# A helical minibinder against a Leisingera GAF domain

The starting design is a 63-residue minibinder that rests its first and third helices against a GAF domain-containing protein from an unclassified Leisingera. All structures here are computed, and the effect of each substitution is judged from a prediction of the interface, not from a measurement.

Target sequence, possibly one domain of the protein: MENSSQAAAVIQAIAECRDLLPQEKIRHLLASGNELFKTSSALVSRVQGSKYVVEYCVSQEAEVDPGTEFSLGDTYCVHTLRSEAPLAFHQAGSSEIAGHPCYDMFRLETYIGAPVKIGGAAWGTVNFTAIEAREPFEEADLEMMAALCDAVASELVASGQAASVHAGDKVT

Starting binder: SKSELRAKYLKAILIMFKMQQDGYTLEEVKEVIKEKFTEEEYELFIKIIEEKYNFLNERRKLQ

A model of the two together, with the target as the first chain:
Amino acid sequence: MENSSQAAAVIQAIAECRDLLPQEKIRHLLASGNELFKTSSALVSRVQGSKYVVEYCVSQEAEVDPGTEFSLGDTYCVHTLRSEAPLAFHQAGSSEIAGHPCYDMFRLETYIGAPVKIGGAAWGTVNFTAIEAREPFEEADLEMMAALCDAVASELVASGQAASVHAGDKVT
Amino acid sequence: SKSELRAKYLKAILIMFKMQQDGYTLEEVKEVIKEKFTEEEYELFIKIIEEKYNFLNERRKLQ
């Protein structure tokens, strides 16, 4: 409501910045999401089958090295991909998700994430997490999550990390 | 505090996870955790760390 149009403007300004490489734009988008969602850790991860491979991490508390692999089923993101829409937990330990491996391993109370779709197919996820619980997410937060995710997807394509060859395809 | 301890737990779990993925033994993981955390923190975390290491190790054998 009050903040969602300002958030969209900030996201768009990052996307349009000609002085930043796509990889730098992704990091700025992740940092902005941490501020918007009051989270401390942000990940962009590629998913292939049951493998979840971290490609970007922006974190104030617990950095995850790019290239680190998790089993998808041990992450909240398995549920995000299954729903094919933004998903959020503000107090995971007091919710039905607490009985799933994704909570048991890392005990993160706050999660908001969305599927990254490229060429109509699920490529992976963007998510924001915190150790502490927060107030419930609102519908506007899910809309901002989707917008952030779309912006990240565009920069993944521009950086060549989506293996997108359509823009630079060699037709010989 | 509870929040500080949870943050330290998360750091310890990530160290274990990365080391297990890289092929380090449980004993090597224990040494790193013992070095990076206080004795009190180590005693709090180590049973859980060992349990998760063994779970991950067992699952890796099945892959």

On helix 1, binder residues L10, I13, L14 and F17 cover a largely nonpolar patch that includes target F70, M105, F106, L108 and I131. Helix 3 lays K52 and L56 against target M105, and forms salt bridges from K52 to target D104 and from R59 to target D74. Each variant is compared with the parent sequence, meaning the best design up to that point.

## Helix 1 and the nonpolar patch

F17D with K18Q ranks worse than the starting design. In the parent, F17 lies against target E69 and F70, while K18 only grazes target D65 and T68. The variant cannot be placed reliably, but trading an aromatic ring for a carboxylate beside an acidic residue is a plausible cost.

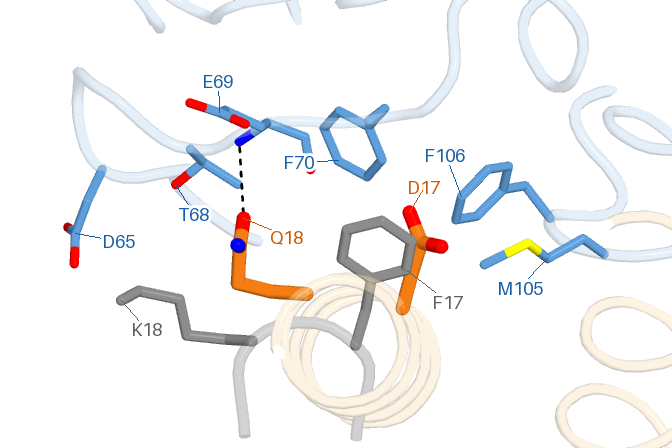
F17D and K18Q near target D65, T68, E69 and F70, with old side chains in gray, new ones in orange and target residues in blue. The close-ups each come from a single predicted structure, whose polar contacts are dashed; the discussion ignores those that don't recur across predictions.

Combining Y9K, L10M, F17M and Q21E gives a predicted loss. The substitutions alter the packing residues L10 and F17, along with Y9 and Q21, which hydrogen-bond to the target backbone at M105 and E69 respectively. No dependable binding geometry emerges, and the loss cannot be assigned to one position.

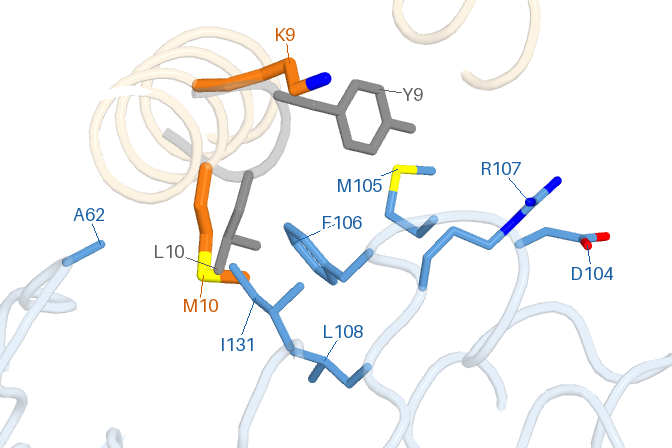
L10M and Y9K beside target M105, F106, R107, L108 and I131.

L10Y alone is predicted to be tolerated, ranking about level with the parent. Like leucine, tyrosine meets target F106, L108 and I131, and it exchanges contact with target A62 for E61. The site appears to accept either side chain in this setting, and the parent sequence stays unchanged.

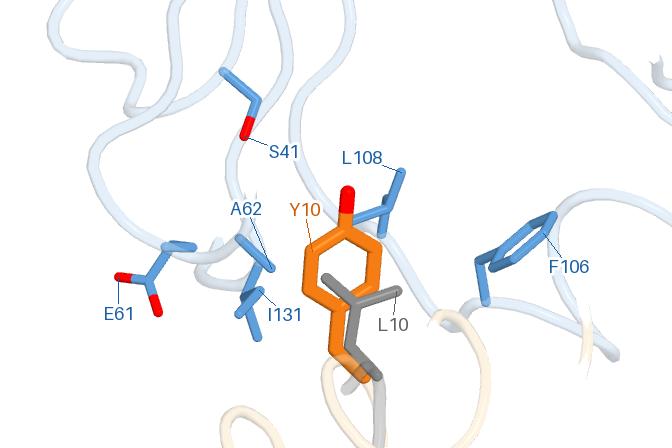
L10Y among target E61, A62, F106, L108 and I131.

## The flanks and helix 3

A7E with L56V leaves the ranking about the same and is not carried forward. E7 reaches target E61 and I131 but brings two negative charges together. The shorter V56 nearly loses target M105, while binder F55 gains contact with it and Q21 gains contacts with target G67 and T68. These gains and costs may cancel.

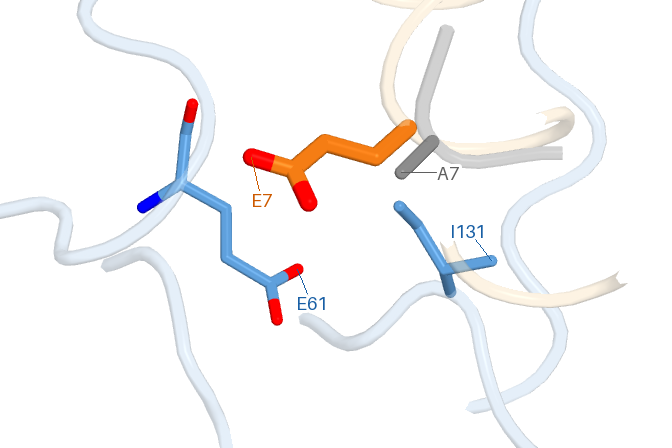
A7E next to target E61 and I131.

The variant carrying R6Q, A7I, I49V and K52L is disfavored by the calculation. In the parent, R6 forms a salt bridge with target E109 and K52 with target D104, whereas A7 and I49 make little or no contact. Removing both positive charges may be responsible, though the variant's placement is too uncertain to tell.

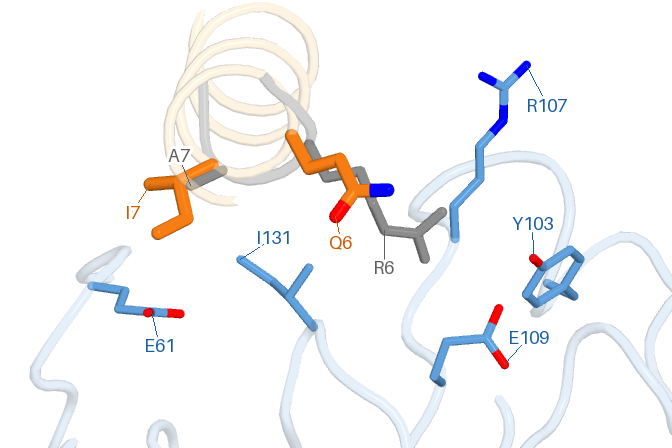
R6Q and A7I near target E61, R107, E109 and I131, with the variant laid onto the parent's pose.

Together, L10Y, F17Y, K18M and F55Y produce a large predicted gain, and this variant becomes the parent sequence. Y17 sits against target F70, M105 and F106 and hydrogen-bonds to target D74 and the backbone of S71. Tyrosine suits such a boundary, offering a ring to the nonpolar surface and a hydroxyl to its polar edge. M18 and Y55 turn glancing contacts into packing on target T68 and M105 respectively, while Y10 keeps most of leucine's partners. The new hydrogen bonds are an attractive explanation, but this comparison does not separate the four substitutions.

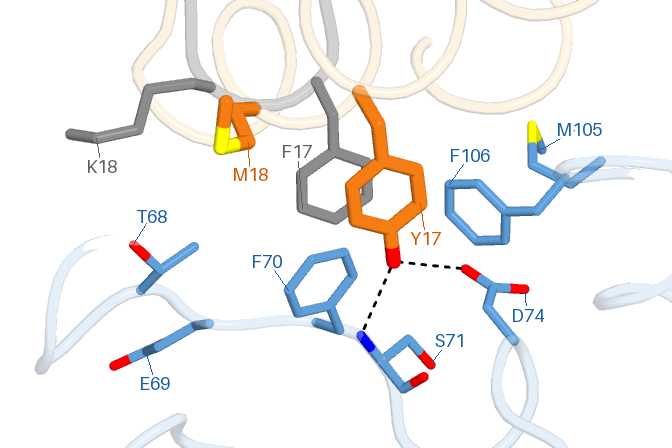
F17Y and K18M with target T68, F70, S71, D74, M105 and F106.

## Around target E61, F106 and I131

K11R is predicted to be neutral and is not adopted. Lysine rests against target E61, whereas arginine forms a salt bridge with it and a hydrogen bond to its backbone. The contacts do not explain why these additions bring no gain.

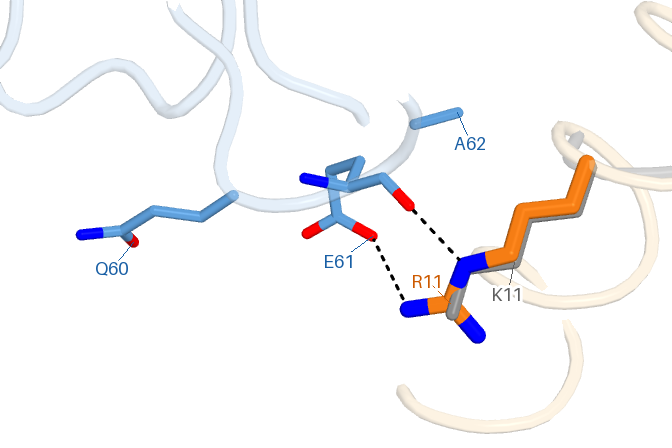
K11R beside target Q60, E61 and A62.

Y10D with R59K ranks far worse, and the prediction settles on no reliable arrangement. Aspartate replaces the ring that covers target F106, L108 and I131, where burying a charge would probably be costly. Lysine keeps the charge with which R59 pairs with target D74, so it seems the milder change, although neither is tested alone.

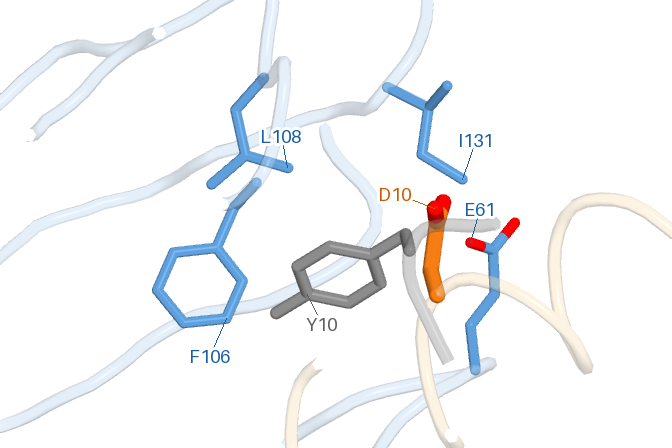
Y10D among target E61, F106, L108 and I131.

A variant with R6K, Y10I, K11L and Y55E is expected to be a much weaker binder. K6 preserves a salt bridge with target E132, but I10 retains only target I131, losing F106 and L108, and L11 leaves target E61. E55 gives up packing on target M105 and puts a negative charge near target D104. Lost packing and repulsion may both contribute, despite new contacts from binder L14 and K52.

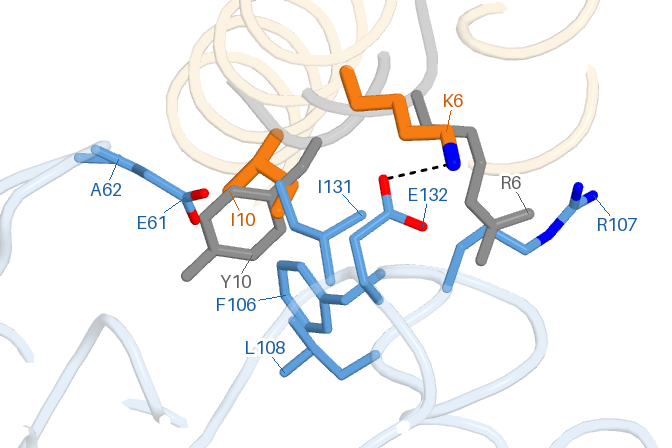
Y10I and R6K near target F106, L108, I131 and E132.

Pairing L14F with M16R is predicted to be severely damaging. In the parent, L14 fits against target F70, and M16 just brushes target M105. A larger ring might crowd the interface, or arginine might sit poorly by a nonpolar surface, but there is no trustworthy model of the complex to decide between them.

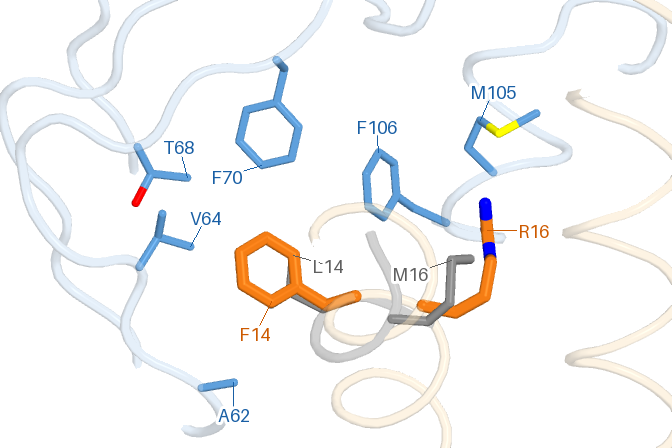
L14F and M16R with target V64, F70, M105 and F106.

A7R ranks better and joins the parent sequence. Alanine scarcely reaches target E61 and I131, whereas arginine lies along both and forms a salt bridge with E61. Glutamate at this position reaches the same residues without a gain, which suggests that charge matters as well as length, although that earlier variant also differs elsewhere.

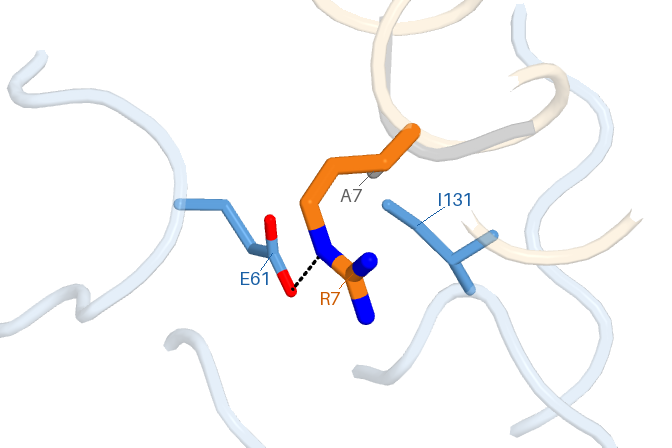
A7R next to target E61 and I131.

Y9E with K11R is favored by the calculation, and both are carried forward. R11 again engages the side chain and backbone of target E61. E9 gives up tyrosine's hydrogen bond to the backbone of target M105 and its contact with target R107. Elsewhere, binder R6 and L14 gain contacts with target F106, while I13 loses target M105 and K52 loses its salt bridge with target D104. Since K11R alone is neutral in an earlier parent, the gain may come from Y9E or depend on the combination, including R7. The contacts leave this unresolved.

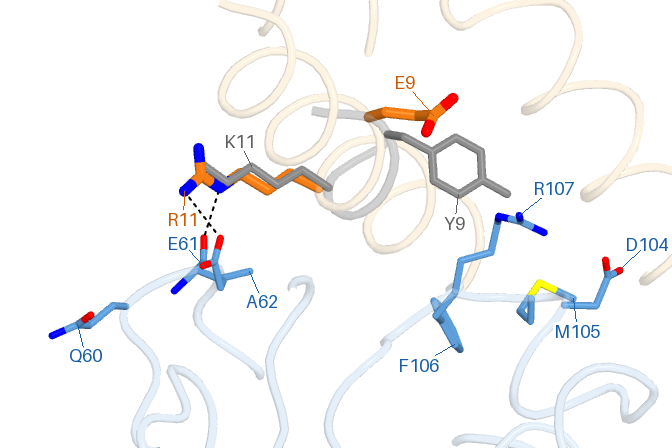
K11R and Y9E with target E61, M105, F106 and R107.

## The binder's tyrosines and their partners

Y17F brings a predicted loss. Phenylalanine still meets target F70 and F106, but the hydrogen bonds to target S71 and D74 disappear, as does contact with target M105. Neighboring contacts also shift, with binder M18 leaving target T68 and Q21 engaging target E69. Because only a hydroxyl is removed, the result supports a role for that group in holding the ring in place.

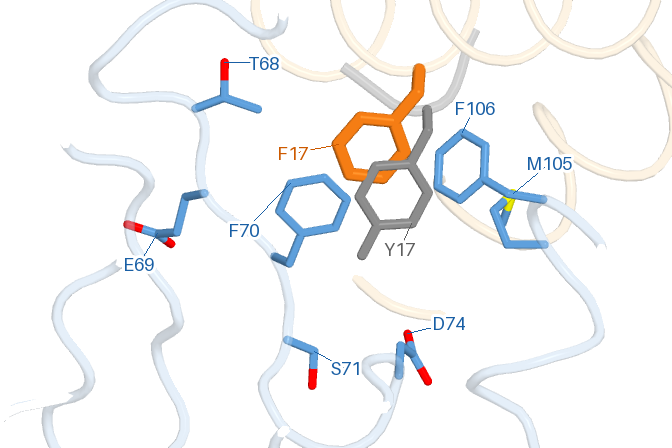
Y17F among target T68, F70, S71, D74, M105 and F106.

R7A, Y10V, Y17F and K52L together are strongly disfavored. They remove the groups that pair R7 with target E61 and E132, the ring of Y10, the hydroxyl of Y17, and the amine linking K52 to the backbone of target D104. The variant's position on the target is uncertain, and several losses probably accumulate.

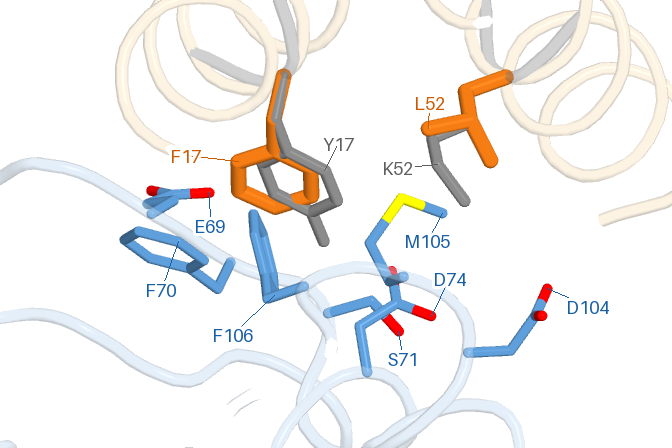
Y17F and K52L near target S71, D74, D104 and M105, with the variant laid onto the parent's pose.

With Y10M alone, the design is expected to be a weaker binder. Methionine touches target E61 and I131 but no longer reaches F106 or L108. Both leucine and tyrosine contact that pair, so covering it seems to matter more than simply being hydrophobic.

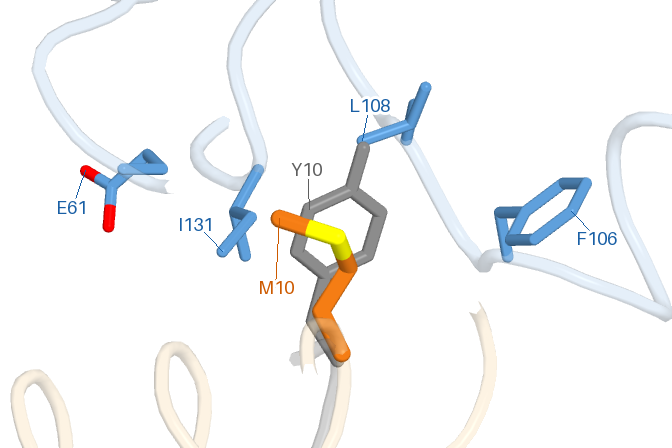
Y10M among target E61, F106, L108 and I131.

R11L with Y55N ranks worse. L11 loses the polar contacts with target E61 and only skims target A62, while N55 no longer holds contact with target M105. Binder K52 regains its salt bridge with target D104, but R6 approaches the like charge of target R107. Either substitution could account for the loss.

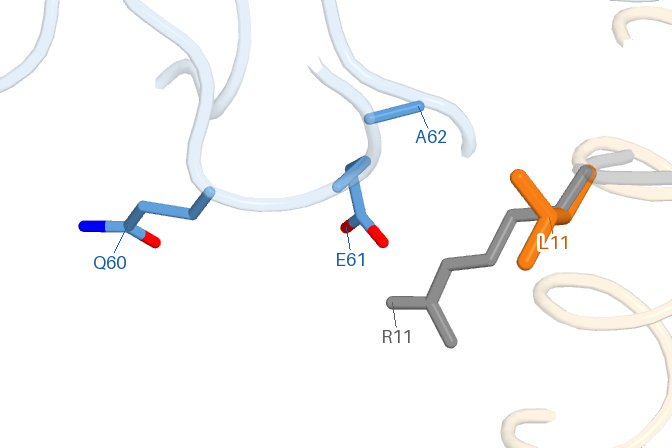
R11L beside target Q60, E61 and A62.

## The interface as a whole

The best design overall carries A7R, Y9E, L10Y, K11R, F17Y, K18M and F55Y. It ranks far better than the starting design, and its interface is predicted with confidence.

Final binder: SKSELRRKEYRAILIMYMMQQDGYTLEEVKEVIKEKFTEEEYELFIKIIEEKYNYLNERRKLQ

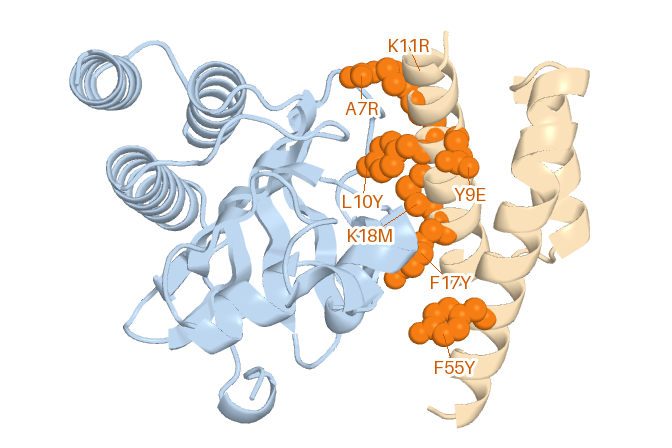
The final complex, with the target in pale blue, the binder in pale orange and the side chains that differ from the start as orange spheres.

The predictions favor a binder whose first helix covers the nonpolar patch around target F106 and meets its acidic rim with complementary groups. Binder position 17 does best with tyrosine, whose hydroxyl reaches target S71 and D74. Position 10 needs a side chain that spans target F106, L108 and I131, as tyrosine does and leucine does in the starting design. Binder I13, L14 and M18 complete this face, while Y55 and L56 on helix 3 cover target M105.

At the rim, the calculation favors arginine at binder position 7, facing target E61 and E132. The best design also keeps positive side chains at 6, 11, 52 and 59, although their individual value is less certain. The predictions argue against methionine at 10 and against removing the hydroxyl at 17. On the weaker evidence of combined substitutions, they also discourage acidic residues at 10, 17 and 55, β-branched residues at 10, and added bulk at 14 together with a charge at 16.